Biochemist: The target is a TnsA endonuclease N-terminal domain-containing protein from Pseudomonadaceae.

Target sequence: MIRRNSKVSNFTNRGQHFGNLWVVYSHKARRSLTIVNDIELCYWLTFLEFQPDVLKFNLHPAFRILPTKTPRKILLTSEATLVDGALEWHLLYSPEKINFDYLAELREHANSCGATLREFTPATIIPHKYKVMPLLKVCACLAAGKEYSLPPEIVSKAQFYIRQRVRGRMSDLYEQLRDFDTATVHYLVARMFVEGRLKVELSPYFFSPSTEWVSA

Starting minibinder sequence: MKFEVAGLPESLQQPLVEHLRKGLAEGKSPQEAVAEFIEIVKRENPEIDIDDLPIVIIIEPED

Co-folded model of the target and the binder:
């Protein structure tokens, strides 16, 4: 396994010109995504992939045309469909580089298309950077199991236990599921987490025995 | 530009860098060039699970 640790501390500095490109498997998209820099990686993990309210999304969608007198291209960061069916258009931008008249026109156009414009800046994204490394470990677990069909027995047993206990530590869940191999249990937990059925304390050691969970 | 790659089998790192350089020189986006490479690997080396780990491509400006 090749480590990425030497670059994590430089997220903000490297996103300016030539940032890291990331290729990460997305469970919600069922494919690997190419992400253009560390800020976008943090945004995608926090507000799309591991956001329970987001059912699906389209990252880097094809441009749209803003129907003004002089047509303009709209390059959204993403489009998201929420679990309740609501549609969101996401725009990640630097405040010093944005035209506010353009934002106003874009918001009106989004509304006319039945979508809500959501805006993101580095200031709103950077506070979430501590989540990147643990969430990337969950992404790796999901990728490793992407072709695996979970046995109905482990799913039923886990769902019943989680609903009964409502909360606990991973050691409790691992003990309950001790008859199944560890990789299968980790994948099940990752699946329930990304799908919003389980809330899990984010720590550098997501799967550790002491990590806390709550039924969602 | 200088490129370093992590998260990809060593034998595929230089091929990825070369594919990315060529695609960028032809005016493709980094996203297009990387996506093309991933499809080539899936087609020609299906035994490699290229989705298995995050891949990071570290891009440095040259002096």
């Amino acid at each position: 396994m090749i480590r990425r640790n030497s670059k994590v501390s430089n997220f903000t500095n490297r996103g300016q010109h030539f940032g890291n490109l990331w290729v990460v498997y997305s469970h919600k998209a069922r494919r690997s995504l190419t992400i253009v820099n560390d800020i976008e990686l943090c945004y995608w993990l926090t507000f799309l992939e591991f956001q329970p309210d987001v059912l699906k999304f389209n990252l880097h969608p094809a441009f749209r045309i803003l129907p003004t007198k002089t047509p303009r291209k709209i390059l959204l960061t993403s489009e998201a469909t929420l679990v309740d069916g609501a549609l969101e258009w996401h725009l990640l931008y630097s405040p010093e580089k944005i035209n506010f008249d353009y934002l106003a026109e874009l918001r009106e156009h989004a509304n006319s298309c039945g979508a809500t414009l959501r805006e993101f800046t580095p200031a709103t994204i950077i506070p979430h950077k501590y989540k990147v490394m643990p969430l990337l470990k969950v992404c790796a677990c999901l990728a490793a199991g992407k072709e695996y069909s979970l046995p109905p027995e482990i799913v039923s047993k886990a769902q019943f236990y989680i609903r009964q206990r409502v909360r606990g530590r991973m050691s409790d869940l691992y003990e309950q599921l001790r008859d199944f191999d560890t990789a299968t249990v980790h994948y099940l937990v990752a699946r329930m987490f990304v799908e919003g059925r389980l809330k899990v304390e984010l720590s550098p050691y997501f799967f550790s025995p002491s990590t806390e969970w709550v039924s969602a | 530009m200088k490129f370093e790659v992590a998260g990809l089998p060593e034998s595929l790192q230089q091929p990825l860098v070369e594919h990315l350089r060529k695609g960028l020189a032809e005016g493709k986006s980094p996203q297009e060039a990387v996506a093309e490479f991933i499809e080539i690997v899936k087609r020609e080396n299906p035994e490699i699970d290229i989705d298995d780990l995050p891949i990071v491509i570290i891009i440095e400006p040259e002096d």

Structural biologist: All structures and binding effects here are computational predictions, with no experimental measurements behind them.

Biochemist: The first trial is E60D, in the binder's second strand. How does it compare with the start?

Structural biologist: It ranks about the same, so the starting design remains our reference. Glu60 forms a salt bridge with target Arg14. Aspartate keeps the charge on a shorter side chain, but the variant cannot be placed confidently, leaving the fate of that bridge unknown.

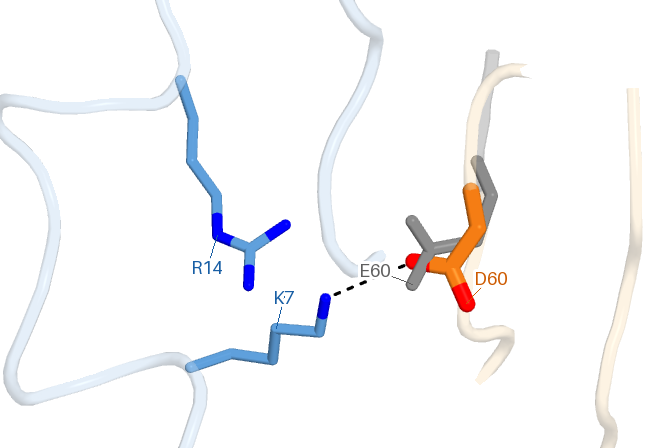
Close-up of E60D with target Lys7 and Arg14, showing the old side chain in gray, the new one in orange and target residues in blue. Dashes in these pictures mark polar contacts in a single prediction; the text follows the consensus of the predictions, so the two can differ.

Biochemist: What about I55L, in the same strand?

Structural biologist: It is predicted to diminish binding. Ile55 packs against target Val23, and their backbones are hydrogen bonded. The leucine variant has no reliable pose. Isoleucine branches at its beta carbon, a shape that favors strands, so moving the branch outward may weaken this pairing.

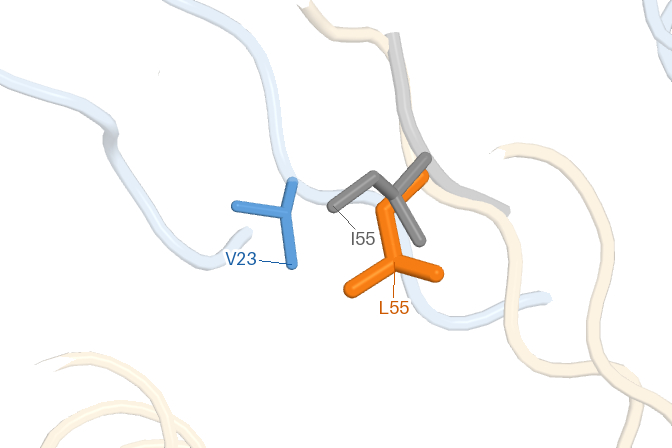
I55L with target Val23.

Biochemist: Suppose L8W, P30F and V56W go in together?

Structural biologist: The combination ranks lower. In the reference, loop residue Leu8 grazes target Ile2, Pro30 in the second helix rests on target Leu21, and Val56 lies against target Asn20 and Trp22. The variant's placement is uncertain. Adding aromatic bulk could crowd the interface or the binder itself, but no single mutation can be blamed.

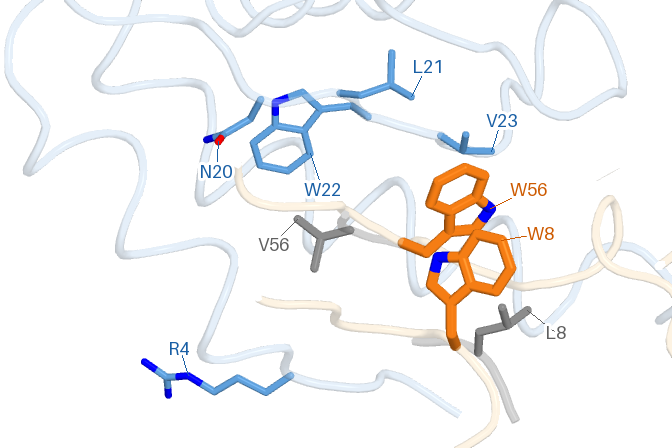
V56W and L8W with target residues including Asn20, Leu21 and Trp22.

Biochemist: How does I58V fare?

Structural biologist: Predicted binding is essentially unchanged, and the reference stays. Ile58, in the second strand, packs against target Arg14, whereas the shorter valine only brushes target Asn20. That suggests the packing on the arginine contributes little.

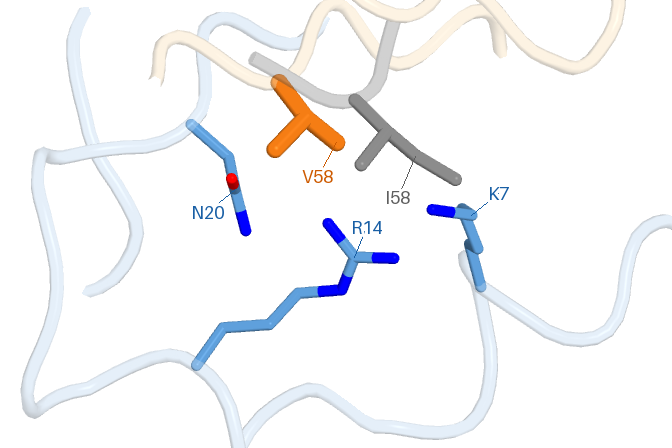
I58V with target Lys7, Arg14 and Asn20.

Biochemist: And D52S, in the loop before that strand?

Structural biologist: The modelled interface improves, and this becomes the reference. Asp52 makes only glancing contact with target Ala140, Ala143 and Ala144, and serine still skims Ala140 and Ala143. No new interaction explains the gain. Perhaps a small neutral residue is easier to accommodate than a charge beside these nonpolar side chains.

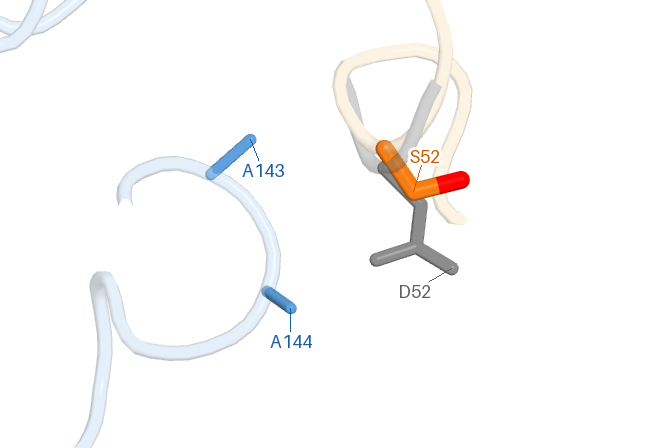
D52S with target Ala143 and Ala144.

Biochemist: With Ser52 in place, what does I55K do?

Structural biologist: It gives a predicted loss. Lysine retains both the backbone hydrogen bond and the packing with target Val23, and binder Pro54 gains contact with target Val24. However, the binder's second helix loses the packing of Pro30 on target Leu21 and of Val34 on target Thr34. The cost may lie in how this version of the binder settles as a whole.

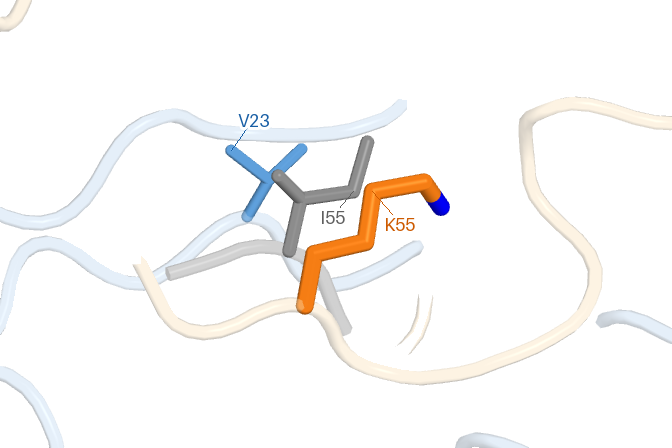
I55K with target Val23.

Biochemist: What happens with E4I, D49V and D51S combined?

Structural biologist: The modelled interface deteriorates. Glu4, in the first strand, has no consistent target contact. Loop residues Asp49 and Asp51 both form salt bridges with target Lys146, and Asp51 also packs against that lysine and target Tyr25 while hydrogen bonding to target Ser32. The variant has no dependable pose. Removing both charges is a plausible cause, although the mutations are not separated.

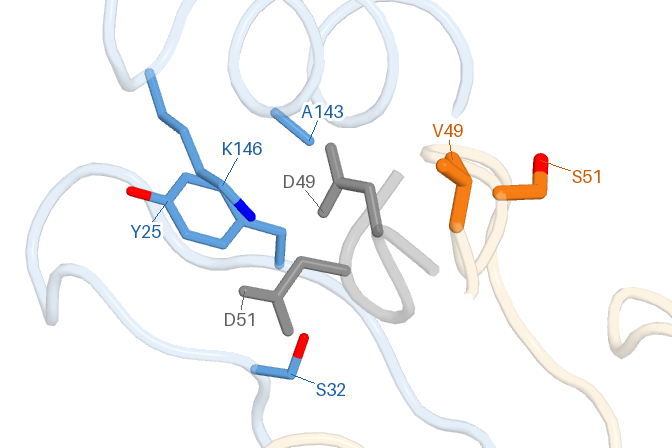
D51S and D49V, with the variant laid onto the earlier design's pose, near target Tyr25, Ser32 and Lys146.

Biochemist: Back in the second strand, what about I57S?

Structural biologist: That is a large predicted loss. Ile57 makes a backbone hydrogen bond with target Leu21 and packs against it, while the serine variant finds no convincing placement. Serine has the same backbone groups, but it is small, polar and less inclined to form a strand, so it may fail to hold them in position.

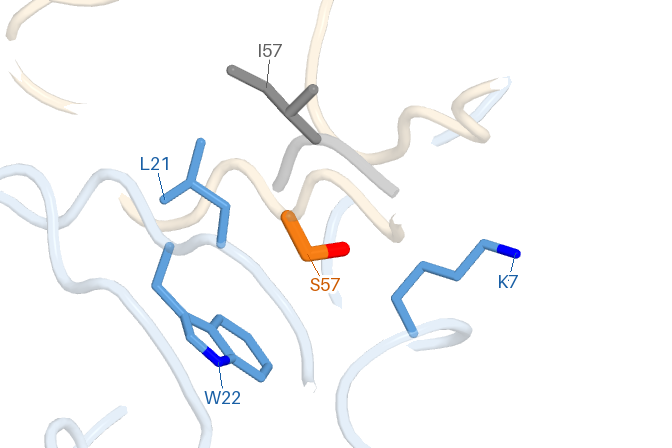
I57S with target Lys7, Leu21 and Trp22.

Biochemist: And V34F, in the binder's second helix?

Structural biologist: It ranks far lower. Binder Val34 sits against target Thr34, and with phenylalanine the pose becomes uncertain. I suspect the ring is too large for the space between this helix and the target's strands.

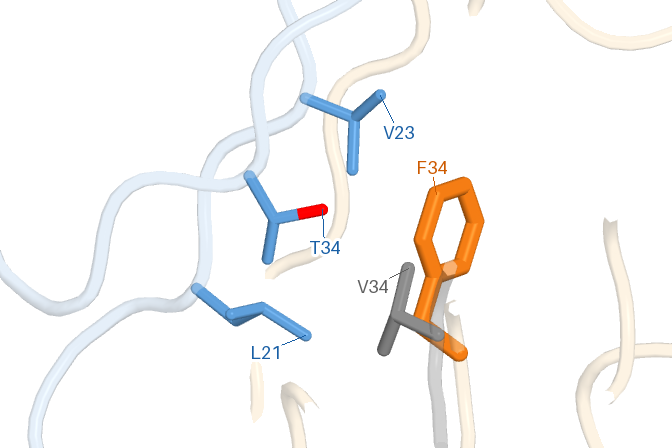
V34F with target Leu21, Val23 and Thr34.

Biochemist: What is the outcome for I57V?

Structural biologist: It is predicted to boost binding and becomes the reference, alongside Ser52. Valine keeps the backbone hydrogen bond to target Leu21 but gives up the packing there. The pose shifts: binder Met1 now meets target Phe18, while Pro30 leaves target Leu21 and Val34 leaves target Thr34. Unlike serine, valine remains hydrophobic and beta-branched, so it may support the strand while allowing a better overall fit.

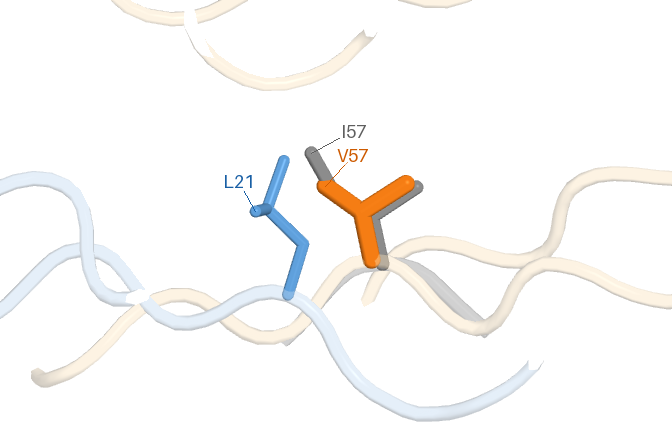
I57V with target Leu21, the old binder laid onto the new pose.

Biochemist: How does D49N compare with that reference?

Structural biologist: It ranks about level and is not carried forward. Asparagine lacks the charge for the salt bridge to target Lys146 and only grazes that residue and target Ala143. The contact of binder Met1 with target Phe18 also disappears. Both seem dispensable, perhaps because binder Asp51 is still available to pair with the lysine.

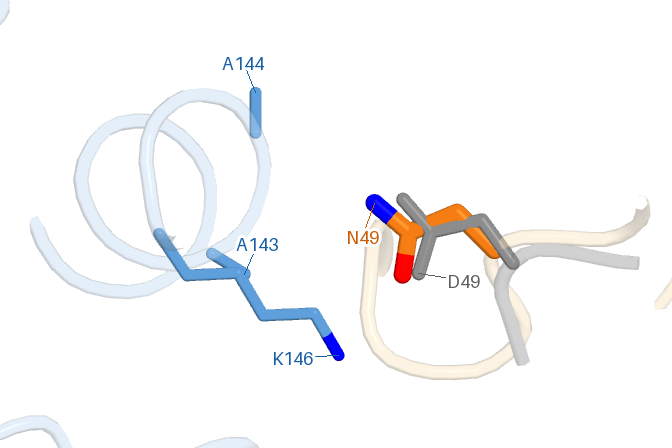
D49N with target Ala143, Ala144 and Lys146.

Biochemist: And A6L, in the first strand?

Structural biologist: There is no clear predicted change, so the reference stands. Neither alanine nor leucine makes lasting contact with the target here. Binder Met1 again lets go of target Phe18 without an evident penalty.

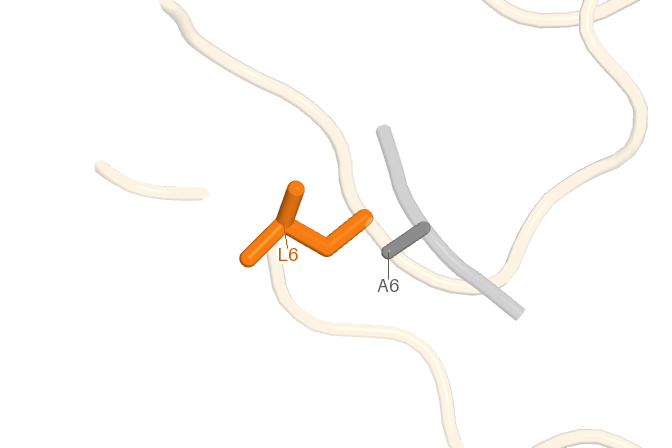
A6L, with no target residue close enough to be drawn.

Biochemist: What does P30L do in the second helix?

Structural biologist: It is predicted to diminish binding. In the current pose, Pro30 packs against target His17. Leucine loses this and makes only marginal contact with target Leu21. Proline's compact ring may fit better or help shape the helix, since the larger hydrophobic side chain brings no firm packing in return.

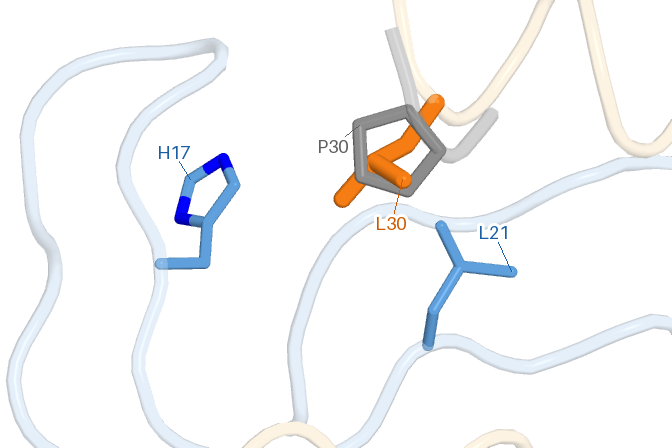
P30L with target His17 and Leu21.

Biochemist: Take V34A, K42R and L53V together. What happens?

Structural biologist: The modelled interface deteriorates sharply. Val34 packs on target Leu21 in this reference, but alanine scarcely reaches target Leu21 or Thr34. Farther along the helix, Arg42 brushes target Ser32 just as lysine does. In the loop, Leu53 skims target Val23 and Ala140, and valine retains only the former. The pose moves, and binder Met1 loses target Phe18. Reduced hydrophobic packing could be responsible, but the individual effects are unresolved.

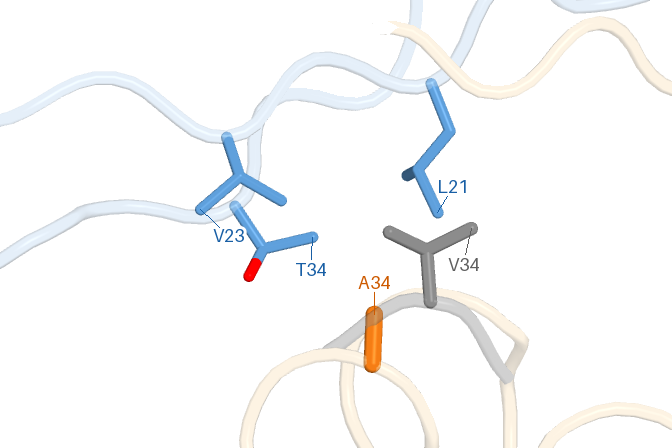
V34A with target Leu21, Val23 and Thr34.

Biochemist: What about I55F?

Structural biologist: It ranks lower. Phenylalanine preserves the backbone hydrogen bond and packing with target Val23, yet the binder shifts and its Asp51 loses the salt bridge to target Lys146. Accommodating the ring may pull the nearby loop out of position.

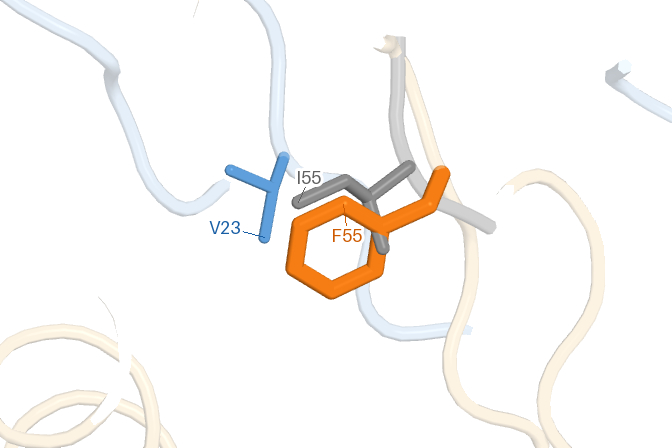
I55F with target Val23.

Biochemist: How do A6L, I55K and I58T fare as a set?

Structural biologist: They give a predicted gain, and all three enter the reference. Leu6 still has no stable target contact, and Lys55 keeps isoleucine's backbone bond and packing with target Val23. Where Ile58 only grazes target Gly19 and Asn20, Thr58 hydrogen bonds to Asn20. Threonine combines a strand-favoring shape with a hydroxyl suited to that polar neighbor.

Biochemist: Can the gain be assigned to threonine?

Structural biologist: It is a reasonable suspect, but is never tried alone. A6L by itself is neutral, and I55K ranks lower in an earlier background that still has Ile57. Lysine's effect may depend on its neighbors, or the other mutations may outweigh its cost.

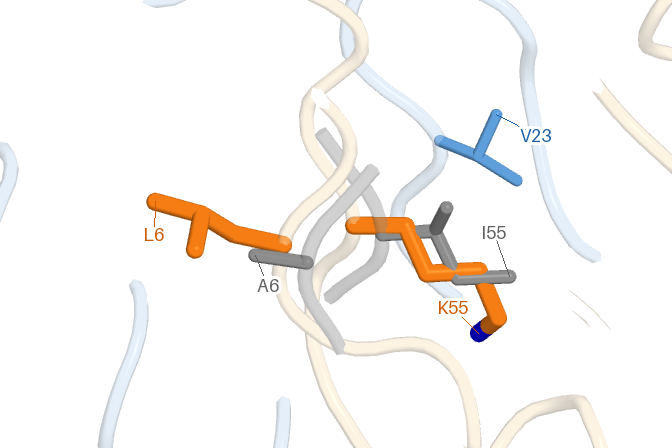
I55K and A6L with target Val23.

Biochemist: What comes of Q31K, in the second helix?

Structural biologist: A predicted loss. Gln31 packs against target Thr34 and Val36. Lysine keeps those contacts and adds packing and a hydrogen bond with target His60, so the contacts do not explain the result. Placing a charge in this partly nonpolar setting may cost more than the bond returns.

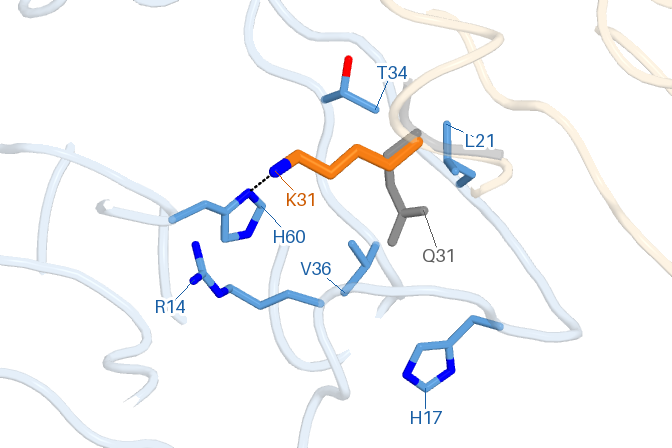
Q31K with target residues including Thr34, Val36 and His60.

Biochemist: And P54F, V56W and P61I together?

Structural biologist: They rank much lower. In the reference, loop residues Pro54 and Pro61 rest on target Leu136 and Phe18 respectively, while Val56 packs against target Asn20 and Trp22. No trustworthy pose emerges for the variant. Extra bulk or the loss of proline's rigidity could disturb the strand and its flanks. V56W appears in two losing combinations, but is never isolated.

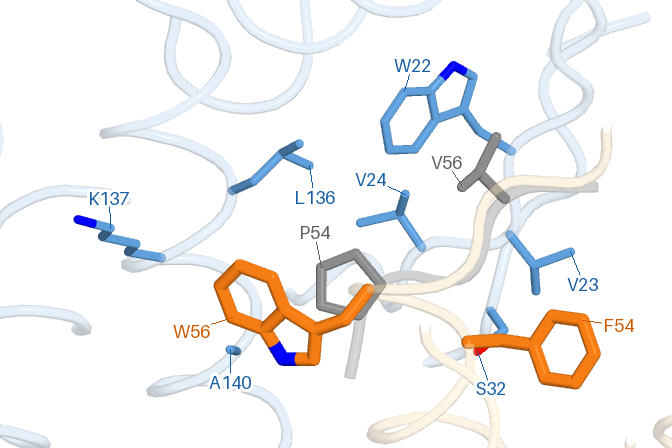
V56W and P54F, with the variant laid onto the earlier design's pose, near target Trp22, Val24 and Leu136.

Biochemist: Which design is best overall?

Structural biologist: The one carrying A6L, D52S, I55K, I57V and I58T. It ranks far above the start, and its interface is predicted with confidence.

Its sequence is: MKFEVLGLPESLQQPLVEHLRKGLAEGKSPQEAVAEFIEIVKRENPEIDIDSLPKVVTIEPED

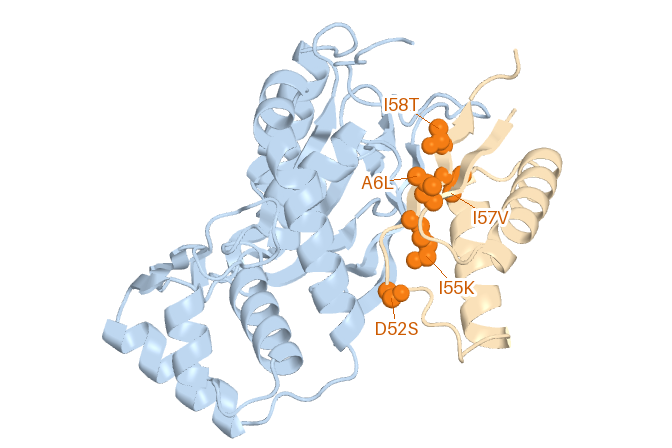
The whole final complex, with the target pale blue, the binder pale orange and side chains that differ from the start as orange spheres.

Biochemist: What does this target want from a binder?

Structural biologist: The predictions favor a strand paired with the target's own, with backbone hydrogen bonds from binder Lys55 to target Val23, Val57 to target Leu21, and Ile59 to target Gly19. Binder position 57 does best with compact, hydrophobic valine. Val56 covers target Asn20 and Trp22, and Thr58 offers Asn20 a hydrogen bond. At position 55, isoleucine outranks each single replacement tried, and lysine is supported only in combination.

Around that strand, binder Met1, Ile59 and Pro61 gather on target Phe18, and Pro54 meets target Leu136. The binder's helix is best served by neutral Gln31 against target Thr34 and Val36, and medium-sized Val34 against target Leu21. In the loop, the models favor keeping acidic Asp51 for target Tyr25, Ser32 and Lys146, with small, neutral serine at binder position 52. The charge on Asp49 appears optional.

In the binder, the predictions argue against serine at 57, phenylalanine at 34 or 55, leucine at 30 or 55, and lysine at 31. Combinations that remove both loop charges or add several bulky side chains also rank lower. Overall, they favor well-fitted side chains that preserve the strand pairing over added size or extra contacts alone.